A phenylalanine sits on one of the helices of this archaeal DUF5611 domain-containing protein, offering a binder a flat, greasy ring among charged and polar neighbors. The binder here is a 120-residue nanobody, numbered sequentially along its chain rather than by an antibody scheme. All structures, and all verdicts on whether binding rises, falls or holds steady, come from computation rather than measurement.

The target: MRLYDFKRGHKKTLDDIASIMEELFGEVRSEEGRLIASYGALEKIEVWLEGSKMAVETTSKRVDNATAQDTLKRWNEFLFCVTGYTAKERKKKMSKT

The starting nanobody: QVQLQESGGGLVQAGGSLRLSCAASGSISSVIMMGWYRQAPGKEREFVAGIVRRRVTNYADSVKGRFTISRDNDTVYLQMNSLKPEDTAVYYCAAYQSNPNNPEDIIVYWGQGTQVTVSS

Computed backbone of the complex, before any changes:
Amino acid sequence: MRLYDFKRGHKKTLDDIASIMEELFGEVRSEEGRLIASYGALEKIEVWLEGSKMAVETTSKRVDNATAQDTLKRWNEFLFCVTGYTAKERKKKMSKT
Amino acid sequence: QVQLQESGGGLVQAGGSLRLSCAASGSISSVIMMGWYRQAPGKEREFVAGIVRRRVTNYADSVKGRFTISRDNDTVYLQMNSLKPEDTAVYYCAAYQSNPNNPEDIIVYWGQGTQVTVSS
């Protein structure tokens, strides 16, 4: 499980996150407050809210290099679109005490 | 590459309204988010409103209920109602897209800015 902060002013509801997941990953289903999808190398993407953070659980499968690169691109787009932080900003944020 | 052209700024009395427009051109099919930022003299540029793809919106607390972001094709709008002197700033349009050569990298493009002045 990974937890992601929202940038100030970028907090999303679960319905907002579902809309973003549909655009990036395709069909999304909702089960007991968790959003579930699959895309490319990600066999299962599970997303929910824990307090003021987005919680994520993923399971991967083996894929070719082109599929892996497309999956990584969409995953980074998903995290940015939801949280407002780029990967570089998230790494910088994590390196602070 | 993405080019952004803002318009719709100007002088307005407090309580008035303005509608800002930002026309995007170029390689816009890969734009994942657009938004509006503002910068008042002596202050840092601050987030105002964002729209993810075509429908998911979010706002700074200071503008919620007064400003509405929307998108129609390649143009994003900011409807600004109940304007206050504190809203006086240069308003910048921003567009974001992923870098096709580095999937972790998000590229931002900025417009030139449009002045909004709210007189009391």

That phenylalanine is target F80, and the nanobody surrounds it with I32 and M33 from CDR1 and Y96 and I106 from CDR3. CDR2 lies against the target's D16, S19, I20 and E23, while CDR3 also reaches target L72, K73, N76 and E77. Each mutant is built on, and compared with, the best design so far, called the reference.

The first mutant combines R53G, V56T and N58I in CDR2, and it underperforms in silico. Glycine gives up the arginine's salt bridge to target E23, although T56 supplies a hydrogen bond there. I58 trades the asparagine's hydrogen bond to the target G9 backbone for packing against K12 and I20. Elsewhere, binder I32 leaves target F80 and C81. With so much moving together, no single replacement can be blamed.

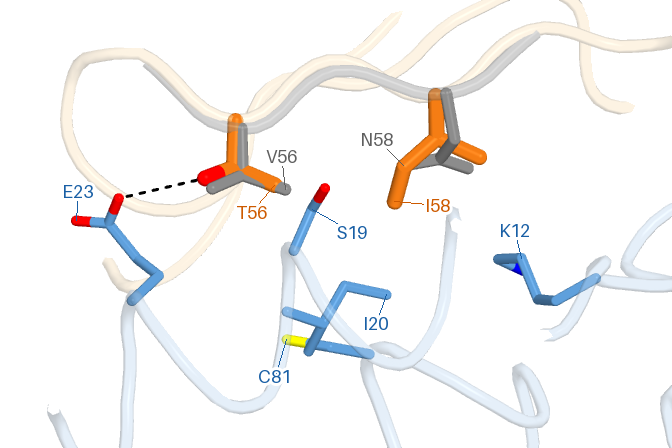
V56T and N58I near target K12, S19, I20 and E23, with the old binder laid onto the new pose, old side chains gray, new ones orange and target residues blue. Dashes in these pictures mark polar contacts in a single prediction; the discussion ignores those that don't recur across predictions.

With I32N, R55H, V56N and P103N, predicted binding is far weaker. No reliable pose emerges, so only the old contacts can guide us. Asparagines displace nonpolar side chains that rested on target F80, I20 and L72, and a mostly neutral histidine is a poor stand-in for R55's salt bridges to target E22 and E23.

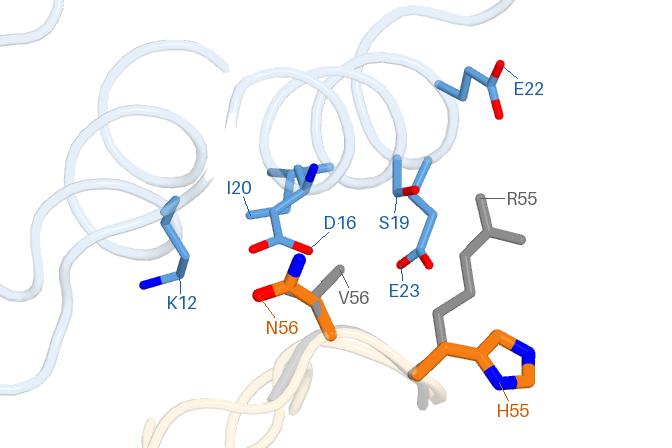
V56N and R55H near target D16, S19, I20, E22 and E23, with the mutant laid onto the earlier pose.

N58I returns alongside Y96F and N99S in CDR3, and this mutant comes out ahead in the prediction. I58 lies against target K12, whose long hydrocarbon stem can suit a nonpolar partner. F96 keeps an aromatic ring on target F80 while shedding a hydroxyl, and position 99 has no stable contact before or after. The credit cannot be divided, and all three replacements enter the reference.

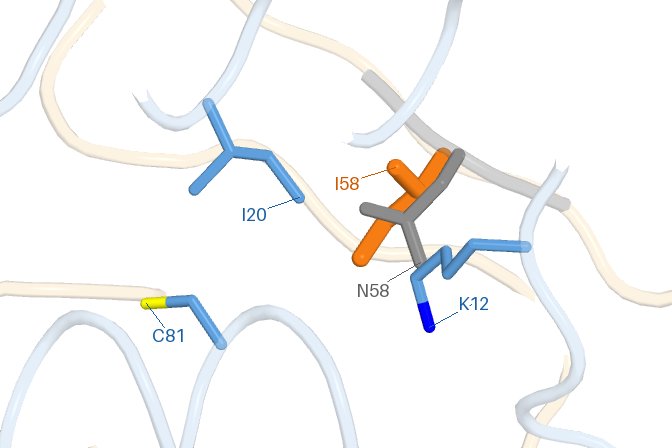
N58I with target K12, I20 and C81, the old binder laid onto the new pose.

The calculation strongly disfavors M33I, R54V and V56I together. I33 adds target F80 to the methionine's contact with C81, and R54 was only grazing target E23 before valine lost that touch. I56, though larger than valine, keeps target S19 and E23 but loses I20. That nonpolar contact may matter, but these modest shifts do not account for so large a drop.

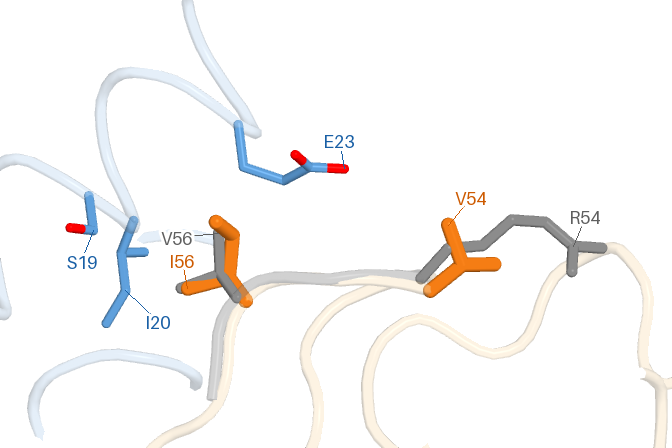
V56I and R54V beside target S19, I20 and E23.

A mutant carrying R53E, V56L, P103I and E104D is predicted to bind much worse, and its placement on the target is uncertain. R53 lay against target E23, uncomfortably near target R74; glutamate would ease one clash of like charges only to create another. In CDR3, the shorter aspartate might not reach target K91, which formed a salt bridge with E104.

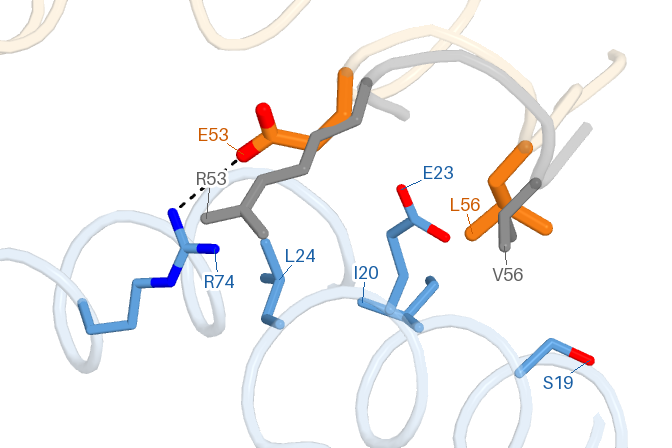
R53E and V56L with target S19, I20, E23, L24 and R74.

F96L and E104H, both in CDR3, come out far behind in the prediction. Leucine still touches target F80, but without an aromatic face. Histidine keeps target L72 while losing both N76 and the K91 salt bridge. Either replacement could be costly, and new contacts elsewhere, including one between binder I106 and target E77, do not compensate.

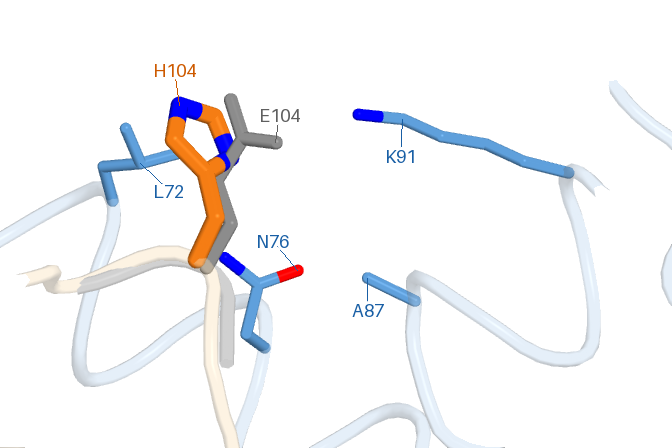
E104H among target L72, N76, A87 and K91.

Combining R53P, S98I, P103A and I106V leaves predicted binding about the same. The pose shifts, and P53 settles against target I20, E23, L24 and C81, a largely nonpolar patch that suits its ring. I98 forfeits serine's hydrogen bond to target E77, A103 loses K73 but bonds to N76 through its backbone, and V106 retains F80 and T86. Gains and losses seem to cancel, and the reference stays.

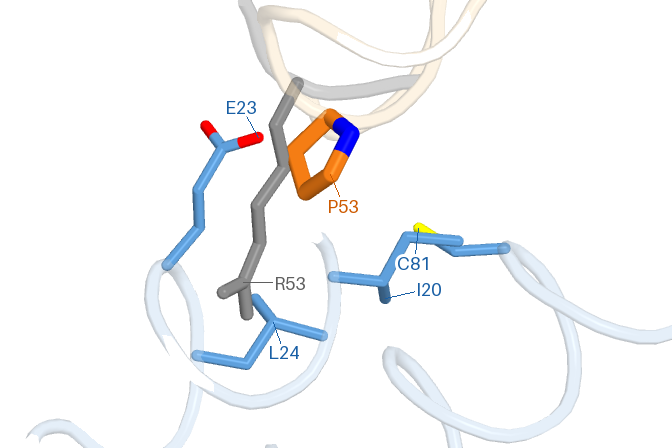
R53P with target I20, E23, L24 and C81, the old binder laid onto the new pose.

Predicted binding is weaker with I32V, M33L, R53G and R54E. In CDR1, the smaller V32 keeps target E77 but lets go of L24, while L33 moves from target C81 to F80. G53 hardly reaches target E23, and binder R55 loses its salt bridge to it. E54 makes a backbone hydrogen bond to E23, but swapping two arginines for glycine and glutamate may leave this loop too acidic for its surroundings.

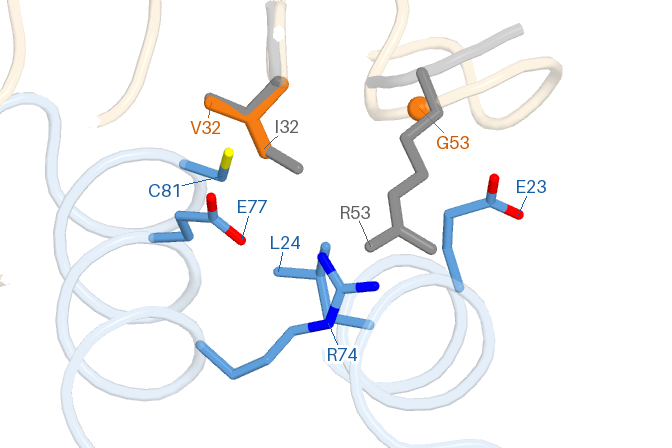
I32V and R53G with target E23, L24, R74, E77 and C81.

The mutant with R55K, V56L and P103I underperforms the reference in silico. Lysine preserves the charge at 55 but not the salt bridge to target E23, which passes to binder R53. L56 touches the same residues as valine, I103 adds target Q69 to L72 and K73, and binder D105 pairs with target K88. The contacts offer no clear explanation, though losing proline could loosen CDR3.

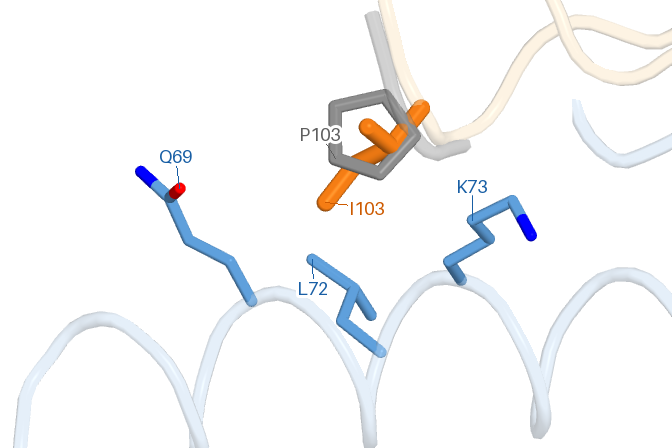
P103I beside target Q69, L72 and K73.

I32L, R53S, I58P and I106V are together disfavored by the calculation. In a shifted pose, L32 exchanges target L24 for F80 and C81, and V106 holds the same partners as isoleucine. The losses fall largely in CDR2: S53 only skims target S19 and E23, P58 no longer presses against K12, and R55's salt bridge disappears. A less closely seated CDR2 is one plausible cause.

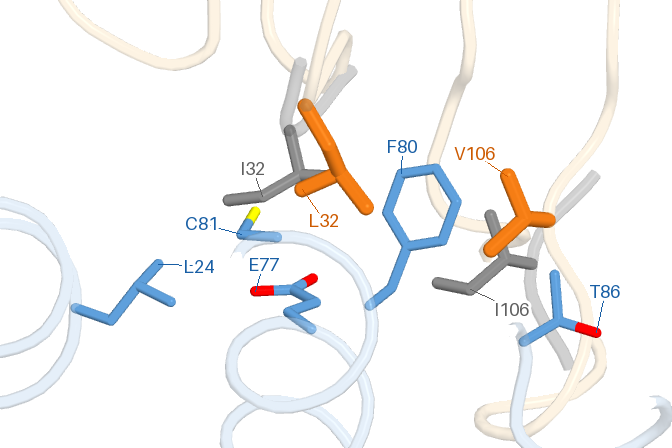
I32L and I106V with target L24, E77, F80, C81 and T86.

With I58S, S98R, P103T and I106K, the nanobody is predicted to bind far worse. The model finds no dependable pose. Serine would remove the bulk against target K12, arginine would bring positive charge beside target K73, and lysine would put a charge where isoleucine covered target F80. Each looks unsuitable, but their effects cannot be separated.

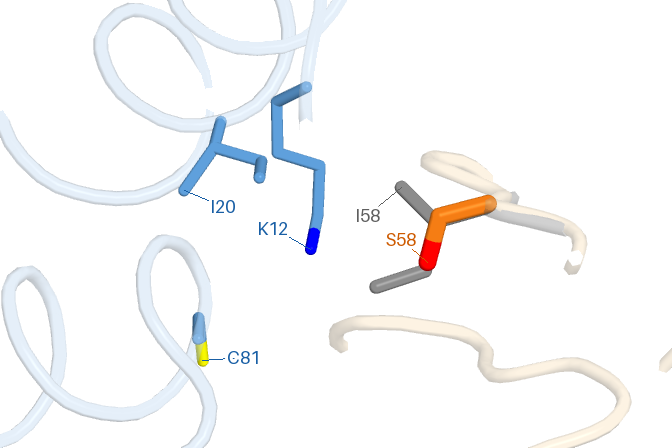
I58S with target K12, D16, I20 or C81 nearby as drawn, the mutant laid onto the earlier pose.

I32V and M33L now join V56T and the CDR3 replacement Q97E, and the mutant outperforms the reference in silico. V32 again keeps target E77, and L33 again moves onto F80. Threonine has valine's shape plus a hydroxyl: T56 preserves the packing on target S19, I20 and E23 while adding hydrogen bonds to E23 and the S19 backbone. Position 97 has no lasting target contact, and binder R55 loses its salt bridge. T56 is an appealing explanation, but it also appeared in the first mutant, so context matters. All four replacements are carried forward.

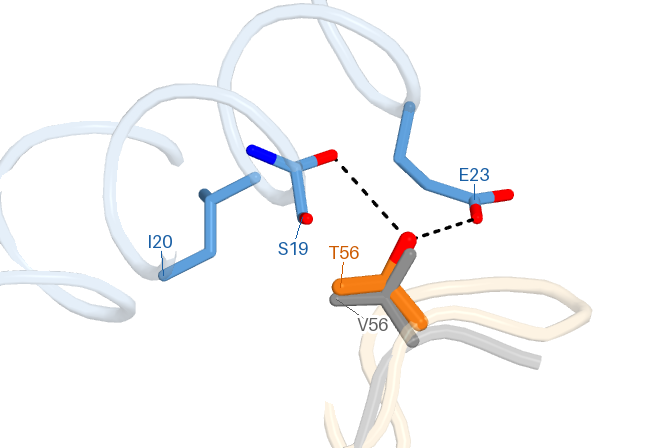
V56T beside target S19, I20 and E23.

Pairing R53G with V108G in CDR3 makes predicted binding stronger. By now R53 touches target E23 and L24 and forms a salt bridge with E77, but still sits near the like-charged R74. Glycine gives up nearly all of this, repulsion included, and binder V52 gains contact with target I20. Position 108 has no stable contact either way. R53G was part of two losing mutants, so any benefit may depend on its neighbors or come from V108G. Both enter the reference.

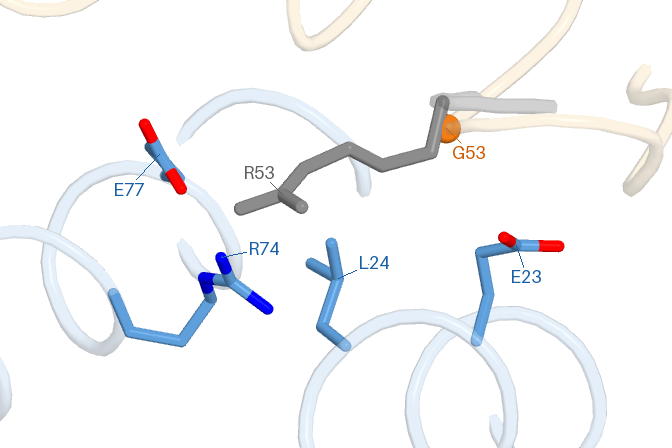
R53G with target E23, L24, R74 and E77.

V32N, V52L, F96I and I106T underperform by a wide margin in silico. N32 loses target C81 and only brushes L24 and E77, while T106 withdraws from F80 and E77. I96 still meets F80, without a ring, and the bulkier L52 adds target E23 to its partners. Backbone hydrogen bonds from binder R54 and T56 to E23 also vanish. Thinner nonpolar cover around F80 and C81 is a likely contributor.

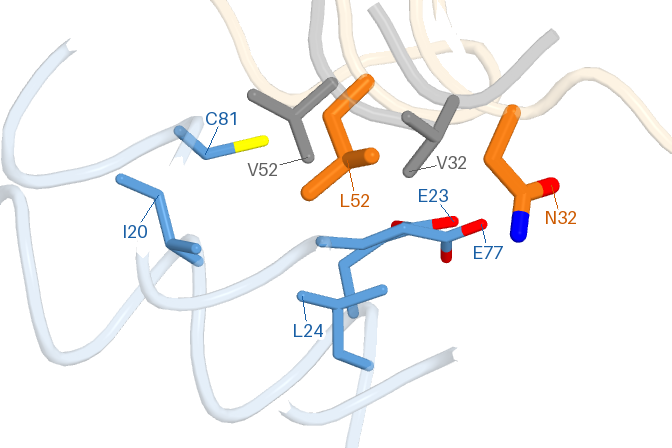
V52L and V32N with target I20, E23, L24, E77 and C81.

The prediction puts the mutant with V32E, I58D and F96I far behind. There is no trustworthy pose to inspect. Glutamate would face the like-charged target E77, and aspartate would replace a nonpolar side chain resting on target K12 and I20. Position 96 again loses its ring, a change that has coincided with a steep fall each time, though never in isolation.

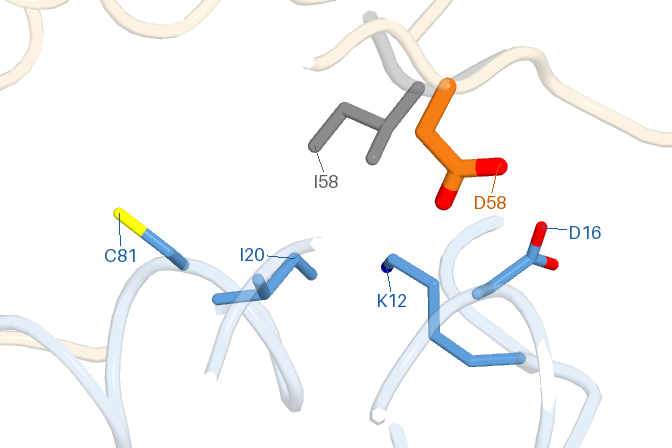
I58D with target K12, D16, I20 and C81, the mutant laid onto the earlier pose.

For V52T, S98Q, P103G and D105E, predicted binding is much weaker. T52 hydrogen-bonds to target E23 but abandons I20, L24 and C81, and binder T56 slips off S19 and I20. Q98 exchanges the hydrogen bond to target E77 for one to the K73 backbone, G103 loses L72, and E105 finds no consistent partner. The new polar bonds seem poor payment for the lost packing.

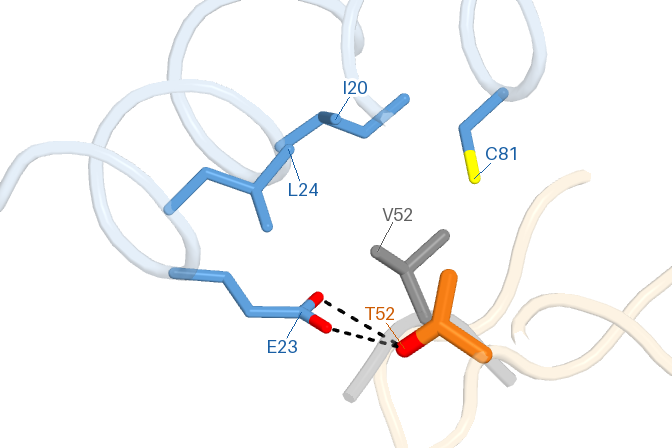
V52T with target I20, E23, L24 and C81.

The best design overall carries I32V, M33L, R53G, V56T, N58I, Y96F, Q97E, N99S and V108G. It is predicted to bind far better than the start, with a confidently modelled interface that includes framework salt bridges from E44 and K64 to target R8 and D16.

Its sequence: QVQLQESGGGLVQAGGSLRLSCAASGSISSVVLMGWYRQAPGKEREFVAGIVGRRTTIYADSVKGRFTISRDNDTVYLQMNSLKPEDTAVYYCAAFESSPNNPEDIIGYWGQGTQVTVSS

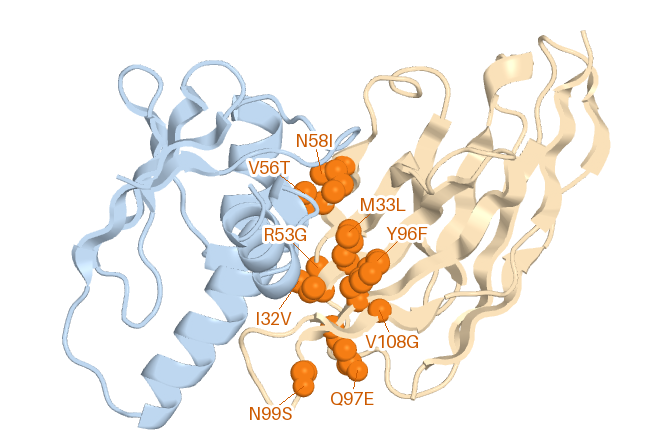
The whole final complex, target pale blue and binder pale orange, with side chains that differ from the start as orange spheres.

What the predictions favor against this target is a nonpolar core with well-placed hydrogen bonds at its rim, though no replacement was tested alone. Target F80 is covered by an aromatic ring at binder position 96 and aliphatic side chains at 33 and 106. Compact nonpolar residues at 32 and 52 meet target C81, with V52 also covering I20 and L24, and isoleucine at 58 lies along target K12 and I20. At the rim, small hydroxyl side chains fit: T56 for target E23 and S98 for E77. P103 and E104 hold CDR3 against target L72, K73 and N76, while position 53 can do without a side chain in this setting.

The calculations argue against polar or charged residues at binder positions 32, 52, 58 and 106, against losing the ring at 96, and against acidic side chains near target E23 or E77. Nor do they reward extra contacts bought at the expense of the nonpolar core.